Reading the interface of a minibinder for a LuxR family regulator

The starting design is an 82-residue minibinder that lays its strands and first helix against a LuxR family transcriptional regulator from Roseobacteraceae.

Target sequence: MSESAPVDAEIFDRIAPSGYYIALRLRFHACVAVVNTLPAEWIDLYTGTGMLFVDPANRWANTEIGAIRWSDIELEDPSGVLEQARRHGLRFGLTIAIADRAGRPERSIAQLCRPDREFSDDEILVLEAELRRRHDALAPPTNITPAEIEVLALVRAGLRQKEIAWRLGVSEGAIKQRLRNARHKLGAANAAQATSIAASFNLI

Starting binder sequence: SRERQLRTVERLIDRVRRDFDVERVDAPPPPGSRAAEQLVYRVFSRESGELGFVVRAFIFIDGDGNASLTLSMRLDAPVERR

The two are predicted to dock like this:
């Protein structure tokens, strides 16, 4: 895939025309998808001055669940990050944070901007639901079997299918079937990608 | 350029190292990601030795060869420093 398929930009482009930053399922090693359509001048300033560490919208996104308009954030903004954003055309902002049930360090966040007015309650509901839908669609597979995980771990270790079949005492055809099922469940185009995806979910 | 963006990341991480222990973790971009590179930094409290947060840097290269940098931060526990 040459682009991130999990993010449908049309709804975000329509409701947040000043741009947005979306990160889906941030994990220890990586996230599943990252999109940043905020103005390049703003991105350069934000990264070059270290606003990441003093941005109250980012802190809210890391500590809270739900949605909040930037104007409603009560966290202190001593560096004036949100005021500077307004000067760069990000006049009205919305922060959304989605998390799984307890036990996973995965979080999806969105920072969305429009130039003309605050996001309405209906717009917030639509955006939050869409972010939730994409977050849930990228959940680690719960239906991958121990046998499939075992085969993926051996492929990652460098064993060829014949060697795996011999080691596990099954036919080479059974190994091929387990790999095909695992690839399908993980959404992978090939075995190498399947092992990478499984590792990113800590399944192997 | 890519090199400029990498220097920006290094400057930011050097500032973090003033107060925290930082471990760089090698990680490729996820498959299907449009990011050309990902850099991951685990940031630990010196007092407790516990993981405080993770900084990720994503470098994107567009069709004209221009590099952009997107930073993210993920808190594993409440961080009350600074």
């Amino acid at each position: 895939m040459s682009e991130s398929a999990p993010v449908d930009a049309e709804i975000f482009d329509r409701i947040a025309p000043s741009g947005y930053y979306i990160a889906l399922r941030l994990r220890f090693h990586a996230c599943v998808a990252v999109v940043n359509t905020l103005p390049a001048e703003w991105i350069d300033l934000y990264t070059g001055t270290g606003m990441l560490f003093v941005d109250p919208a980012n802190r809210w996104a890391n500590t809270e669940i739900g949605a909040i308009r930037w104007s409603d954030i009560e966290l202190e903004d001593p560096s004036g990050v949100l005021e500077q954003a307004r000067r760069h055309g990000l006049r009205f902002g919305l922060t959304i944070a989605i998390a799984d049930r307890a036990g996973r360090p995965e979080r999806s966040i969105a920072q969305l901007c429009r130039p003309d007015r605050e996001f309405s309650d209906d717009e917030i509901l639509v955006l939050e639901a869409e972010l939730r839908r994409r977050h849930d669609a990228l959940a680690p597979p719960t239906n991958i079997t121990p046998a499939e995980i075992e085969v993926l771990a051996l492929v990652r270790a460098g064993l060829r299918q014949k060697e795996i079949a011999w080691r596990l005492g099954v036919s080479e055809g059974a190994i091929k079937q387990r790999l095909r099922n695992a690839r399908h469940k993980l959404g992978a185009a090939n075995a190498a990608q399947a092992t990478s995806i499984a590792a990113s979910f800590n399944l192997i | 350029s890519r090199e400029r963006q990498l220097r920006t990341v290094e400057r930011l991480i050097d500032r973090v190292r003033r107060d925290f222990d930082v471990e760089r973790v090698d990680a490729p971009p996820p498959p299907g990601s449009r990011a050309a590179e990902q850099l991951v930094y685990r940031v630990f409290s010196r007092e407790s030795g516990e993981l405080g947060f993770v900084v990720r840097a994503f470098i994107f290269i567009d069709g004209d060869g221009n590099a952009s940098l997107t930073l993210s931060m993920r808190l594993d526990a409440p961080v009350e420093r600074r």

Binder Val16, Phe53, Val55 and Met73 gather around the target's own Phe53. Binder Arg42, Val54 and Arg56 meet target Phe28 in a loop, while the fourth strand runs past target Tyr21, Thr47 and Asn62. All structures and binding effects here are computed, not measured.

Each candidate makes two swaps in the parent, the best binder so far.

Q: Would swapping threonine 8 to glutamine and arginine 56 to glutamate leave binding unaffected?

A: No, predicted binding drops sharply, and the parent stays. Binder Thr8 only grazes the target, whereas Arg56 hydrogen bonds to the backbone of target Arg27 and Phe28. An acid may suit that loop poorly, but the candidate has no reliable pose to check.

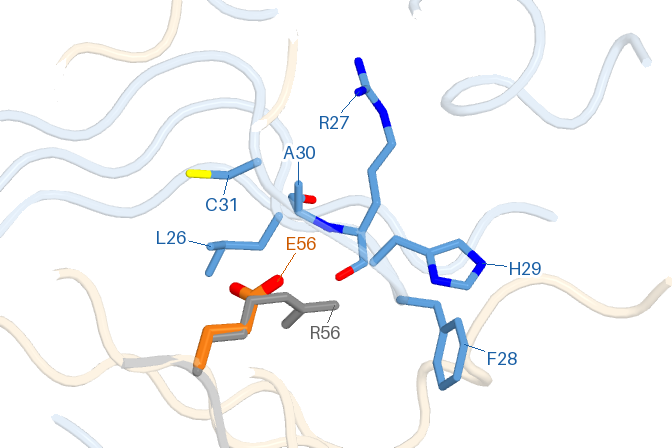
Arginine 56 to glutamate, overlaid on the parent's pose near target Leu26 to Cys31, with the old side chain gray, the new one orange and target residues blue. Dashes in these pictures mark polar contacts in a single prediction; some don't hold up in repeat predictions, and the text doesn't count them.

Q: True or false: with aspartate 76 to phenylalanine and arginine 81 to phenylalanine, the candidate binds less tightly than the parent.

A: False; it is predicted to bind more tightly, and it becomes the parent. Neither charged loop residue had a steady partner. Now binder Phe76 rests on target Phe28, and binder Phe81 on target Phe53. Covering these rings probably helps, though each swap's share is unknown.

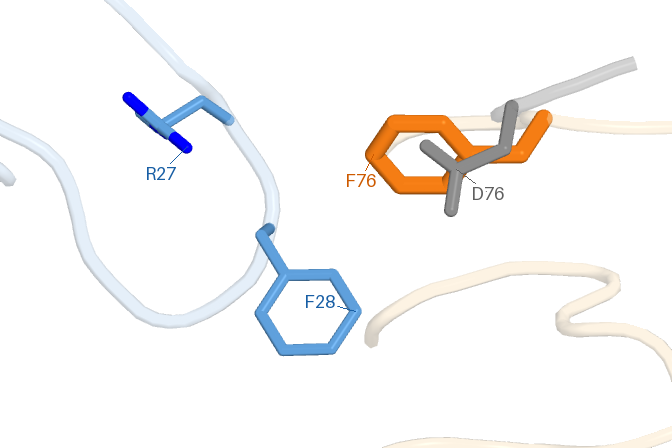
Aspartate 76 to phenylalanine, beside target Arg27 and Phe28.

Q: If the parent takes proline 31 to threonine and phenylalanine 60 to tyrosine, which way does binding move?

A: Downward, in the prediction, so neither is kept. Binder Pro31 sits against target Ser200, while threonine only skims it and Ala199. Either ring at binder position 60 just brushes target Val34. Losing proline's contact and loop stiffness may be the cost.

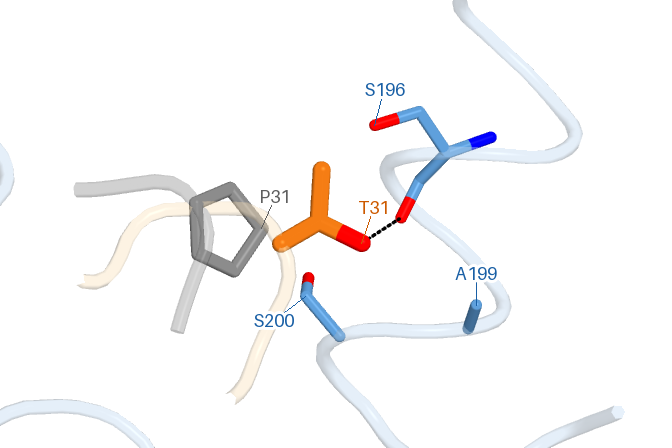
Proline 31 to threonine, near target Ser196, Ala199 and Ser200.

Q: Is binding indifferent to leucine 69 to phenylalanine plus phenylalanine 81 to tryptophan?

A: No, computed binding falls steeply, and the parent stands. Binder Leu69 lay against target Thr47, and Phe81 against target Phe53. The larger replacements may not fit, though the candidate cannot be placed with confidence.

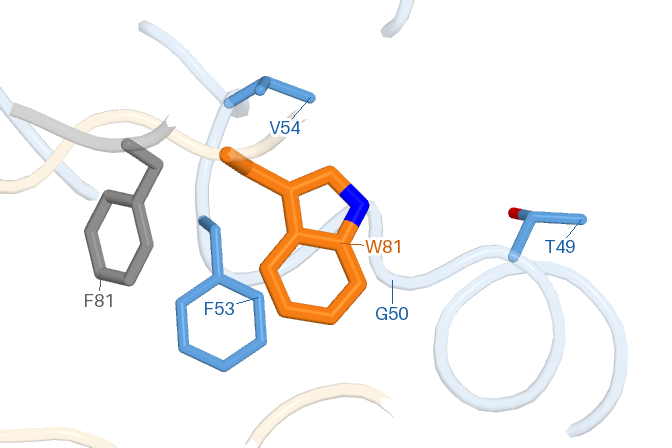
Phenylalanine 81 to tryptophan, with target Thr49, Gly50, Phe53 and Val54.

Q: True or false: valine 16 to glutamate with phenylalanine 53 to alanine loosens binding.

A: True, by a large predicted margin, and both are dropped. The two original binder residues touch target Phe53, and no dependable pose emerges without them. Adding a charge and removing a ring plausibly breaks up this nonpolar cluster.

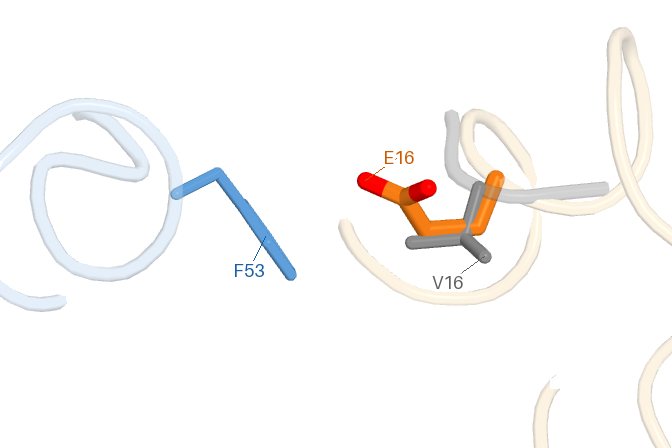
Valine 16 to glutamate, overlaid on the parent's pose beside target Phe53.

Q: Suppose the swaps are glutamine 38 to valine and phenylalanine 81 to arginine. Where does binding go?

A: Far downward, by prediction, leaving the parent in place. Binder Gln38 has no lasting contact, so suspicion falls on removing Phe81 from target Phe53. The candidate's pose is too uncertain to confirm this.

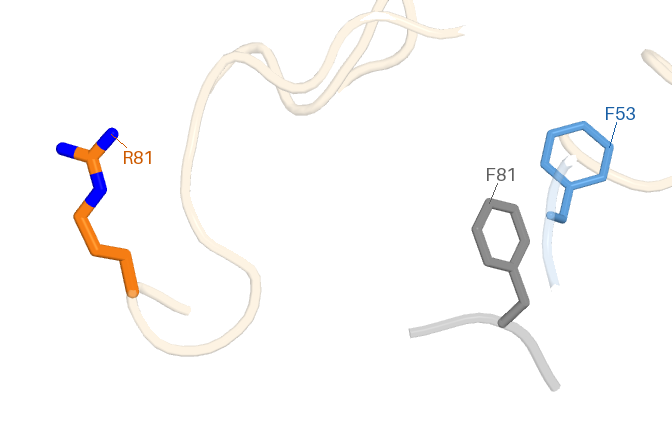
Phenylalanine 81 to arginine, overlaid on the parent's pose beside target Phe53.

Q: Does binding stay the same with threonine 8 to glutamine and arginine 74 to leucine?

A: No, it is expected to weaken, and the pair is set aside. Binder Gln8 settles on target Thr47, and binder Leu12 reaches target Phe53. Leucine at 74 removes a like-charge pairing with target Arg107, but also the hydrogen bond to the backbone of target Pro105. That loss may outweigh the gains.

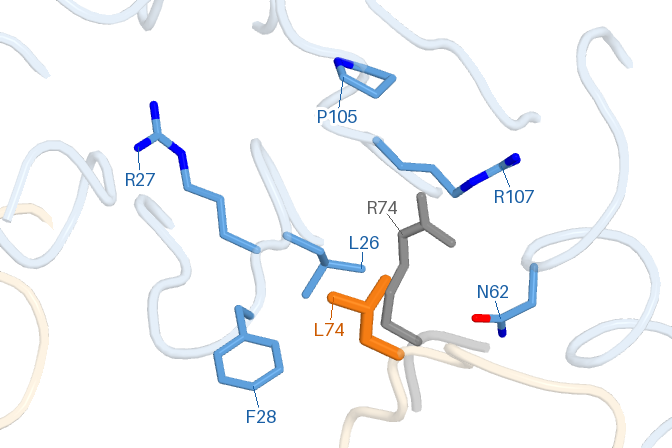
Arginine 74 to leucine, among target Leu26, Arg27, Pro105 and Arg107.

Q: True or false: phenylalanine 53 to methionine with phenylalanine 60 to lysine gives a weaker binder.

A: True, much weaker as modelled, so the parent remains. The binder gives up one ring on target Phe53 and another lightly touching target Val34. Flexible or charged side chains may cover these nonpolar spots poorly, but there is no trustworthy pose to inspect.

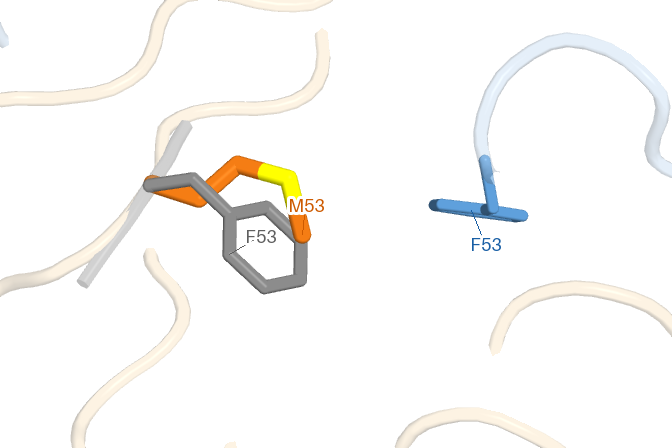
Binder phenylalanine 53 to methionine, overlaid on the parent's pose beside target Phe53.

Q: If the parent acquires valine 16 to leucine and arginine 56 to isoleucine, which direction does binding take?

A: Strongly upward, in the prediction, and this becomes the parent. Binder Leu16 stays on target Phe53. Ile56 gives up arginine's backbone hydrogen bonds and lies against target Ala30 and Cys31. Elsewhere, binder Ser72 gains a hydrogen bond to target Tyr21, and binder Pro30 leaves Cys31. Closer nonpolar packing is a likely reason, though neither swap is tested alone.

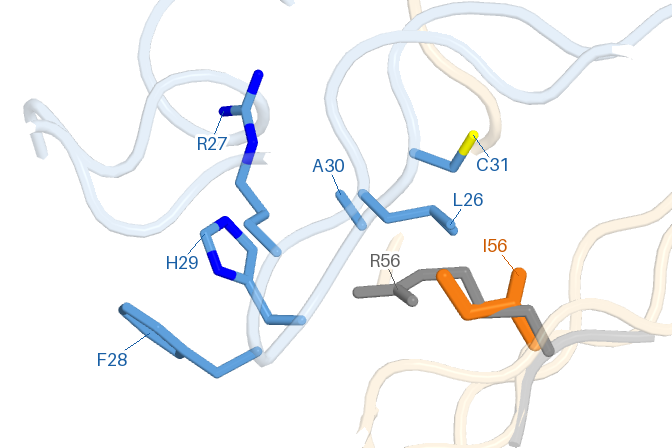
Arginine 56 to isoleucine, along target Leu26 to Cys31.

Q: Would leucine 69 to threonine and leucine 71 to isoleucine leave binding as it is?

A: No, computed binding drops a long way, and neither carries forward. Binder Ile71 still meets target Thr47, but the shorter, polar Thr69 loses it, and binder Ile56 slips off target Cys31. The fourth strand may need leucine's reach and shape here.

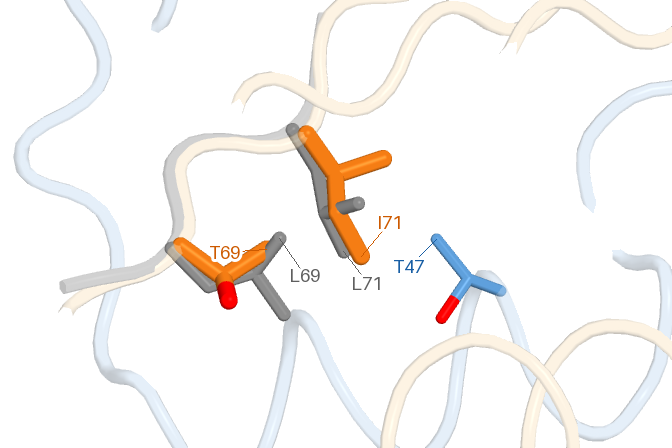
Leucine 69 to threonine and leucine 71 to isoleucine near target Thr47, with the parent overlaid on the new pose.

Q: True or false: leucine 12 to valine with serine 72 to phenylalanine weakens the parent's hold.

A: True; the predicted loss is large, and the parent is retained. Binder Val12 still touches target Phe53. Phe72 spreads over target Tyr21, Ala23, Leu26 and Val34, and binder Arg42 gains target Phe28. However, Tyr21 loses its hydrogen bond from binder Ser72 and its packing with Thr70, which may matter more.

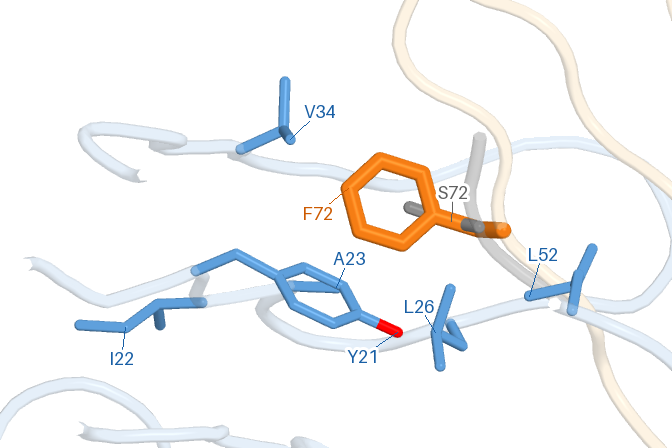
Serine 72 to phenylalanine, among target Tyr21, Ala23, Leu26 and Val34.

Q: Given leucine 12 to valine and phenylalanine 58 to glutamine, which way does binding shift?

A: Probably nowhere; the prediction is about level, so the parent stays. Binder Val12 keeps target Phe53, Gln58 keeps target Val34 but not Cys31, and binder Thr70 moves its packing from target Asn36 to Val34. Valine 12 thus seems tolerable, pointing to Phe72 as the previous candidate's problem.

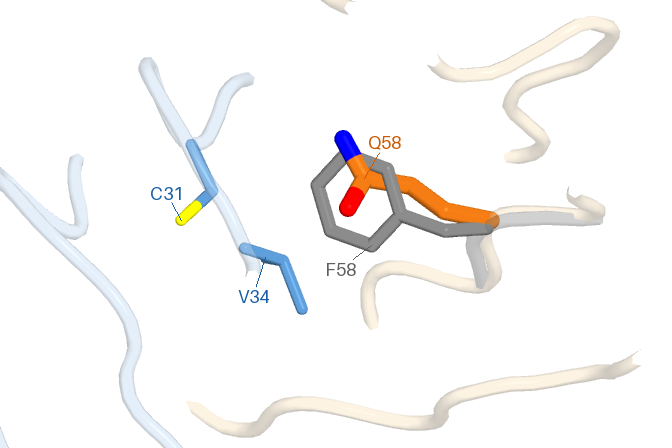
Phenylalanine 58 to glutamine, beside target Cys31 and Val34.

Q: Is it true that arginine 42 to tyrosine and phenylalanine 58 to tryptophan make no difference?

A: No, modelled binding declines, and both are discarded. Arg42 only brushed target Phe28 and His29, whereas tyrosine presses on both and hydrogen bonds to His29. Binder Trp58 keeps target Cys31 and Val34, while binder Pro31 loses target Ile197. These contacts do not clearly explain the decline.

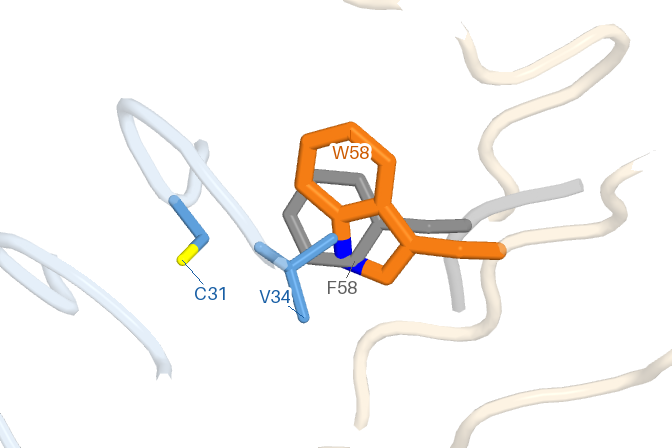
Phenylalanine 58 to tryptophan, beside target Cys31 and Val34.

Q: True or false: leucine 12 to phenylalanine plus valine 40 to leucine binds less tightly than the parent.

A: True, far less tightly by prediction, so neither is adopted. Binder Phe12 adds target Thr47 and Gly50 to its contact with target Phe53, and Leu40 stays on target His29. No lost contact explains this; the extra bulk may crowd the interface.

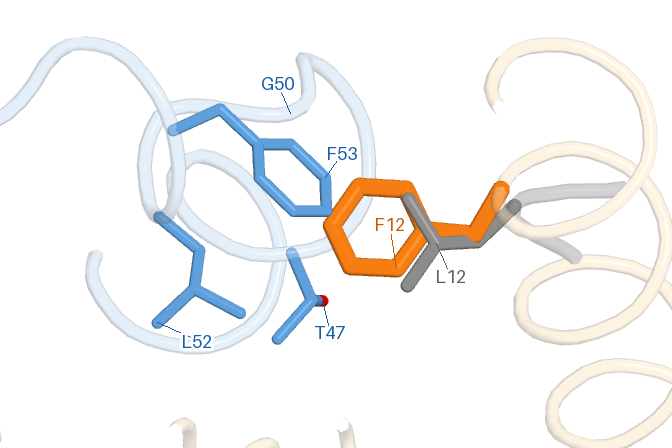
Leucine 12 to phenylalanine, with target Thr47, Gly50, Leu52 and Phe53.

Q: Imagine phenylalanine 76 to tyrosine together with phenylalanine 81 to arginine. Where does binding head?

A: Steeply down, as computed, and the parent holds. Binder Tyr76 keeps target Phe28 but loses Arg27, and Arg81 lets go of target Phe53. Binder Arg74 gains target Phe28, while Ile56 leaves target Cys31. This again suggests that the ring at 81 matters.

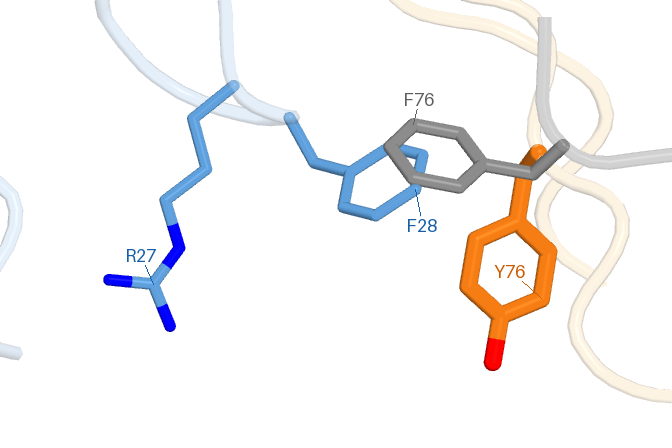
Phenylalanine 76 to tyrosine, beside target Arg27 and Phe28.

Q: Is binding unchanged by valine 54 to phenylalanine and serine 72 to tyrosine?

A: No, it is predicted to fall greatly, and the swaps are left behind. Binder Phe54 and Ile56 both gain target His29. Tyr72 covers the same patch as Phe72 did, trading serine's hydrogen bond to target Tyr21 for one to the backbone of target Ile22. Meanwhile, binder Ile56 loses target Cys31 and Phe81 loses target Phe53, as though the new rings unseat the binder.

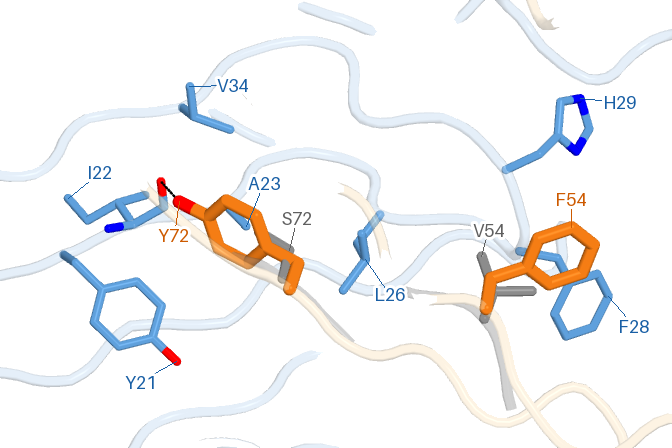
Serine 72 to tyrosine and valine 54 to phenylalanine, with target Tyr21, Ile22, Phe28 and His29.

Q: True or false: valine 54 to tryptophan with arginine 74 to leucine lowers affinity.

A: True, expected affinity is much lower, and the parent is kept. Binder Trp54 remains on target Phe28. Leu74 touches target Arg27 and Phe28 but loses Leu26, Arg107 and the Pro105 hydrogen bond. Binder Val40 and Ile56 also part from target His29 and Cys31, respectively. Both crowding and the missing bond could contribute.

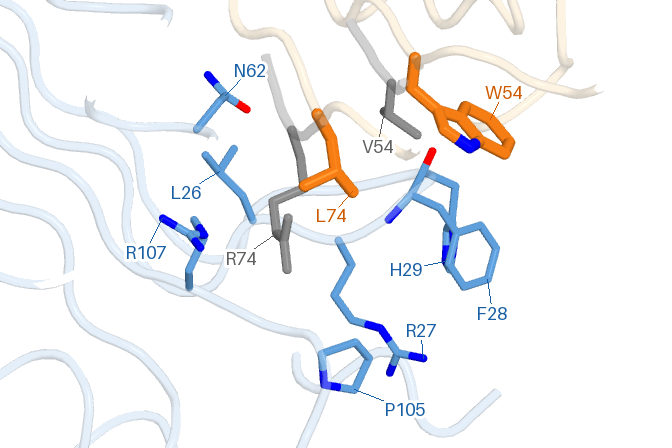
Arginine 74 to leucine and valine 54 to tryptophan, with target Leu26 to His29, Pro105 and Arg107.

Q: If the parent receives phenylalanine 58 to tyrosine and leucine 71 to valine, how does binding move?

A: Downward, the prediction says, so neither is taken up. Binder Tyr58 adds a hydrogen bond to the backbone of target Cys31, and Arg42 gains target Phe28. But binder Val71 shifts to target Leu52, and both it and Leu69 lose target Thr47, which may cost more than the additions return.

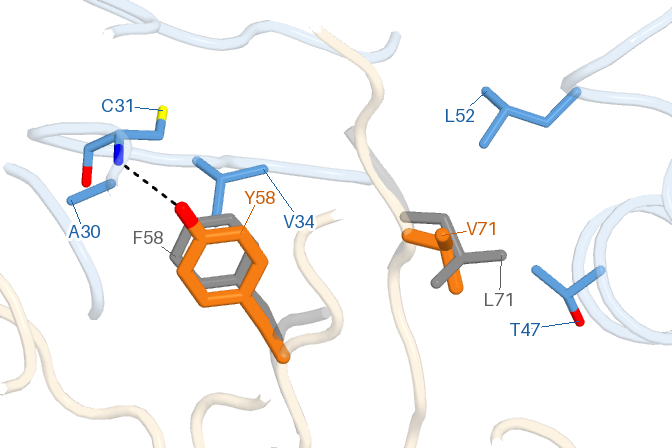
Phenylalanine 58 to tyrosine and leucine 71 to valine, with target Cys31, Val34, Thr47 and Leu52.

The best design overall carries valine 16 to leucine, arginine 56 to isoleucine, aspartate 76 to phenylalanine and arginine 81 to phenylalanine. It has a confidently modelled interface and is predicted to bind far better than the start.

Final binder sequence: SRERQLRTVERLIDRLRRDFDVERVDAPPPPGSRAAEQLVYRVFSRESGELGFVVIAFIFIDGDGNASLTLSMRLFAPVEFR

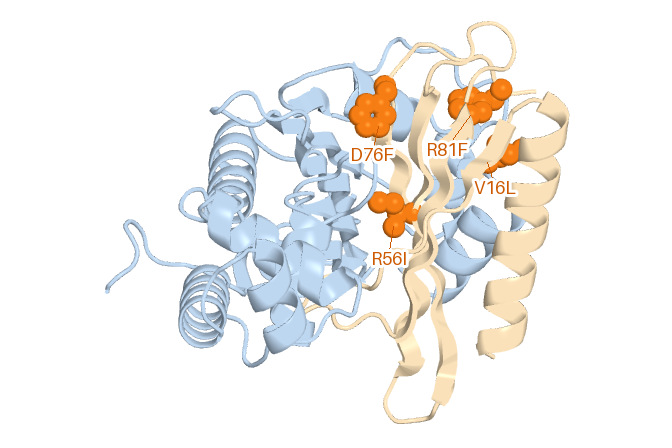
The whole final complex, with the target pale blue, the binder pale orange and side chains that differ from the start as orange spheres.

For this target, the predictions favor nonpolar cover on two patches. Target Phe53 is surrounded by binder Leu12, Leu16, Phe53, Val55, Met73 and Phe81. The target loop from Arg27 to Cys31 takes a ring at binder position 76 and compact, branched side chains at 40, 54 and 56. Along the binder's fourth strand, the predictions favor leucines at 69 and 71 against target Thr47, a small hydrogen-bonding serine at 72 for target Tyr21, and arginine at 74 reaching the backbone of target Pro105. Binder position 58 appears able to do without its ring.

Because the swaps come in pairs, advice on any single position is an inference. With that caution, the predictions favor avoiding charge at binder positions 16, 56, 60 and 81, and larger rings at 12, 54, 69, 72 and 81, even where they touch more of the target.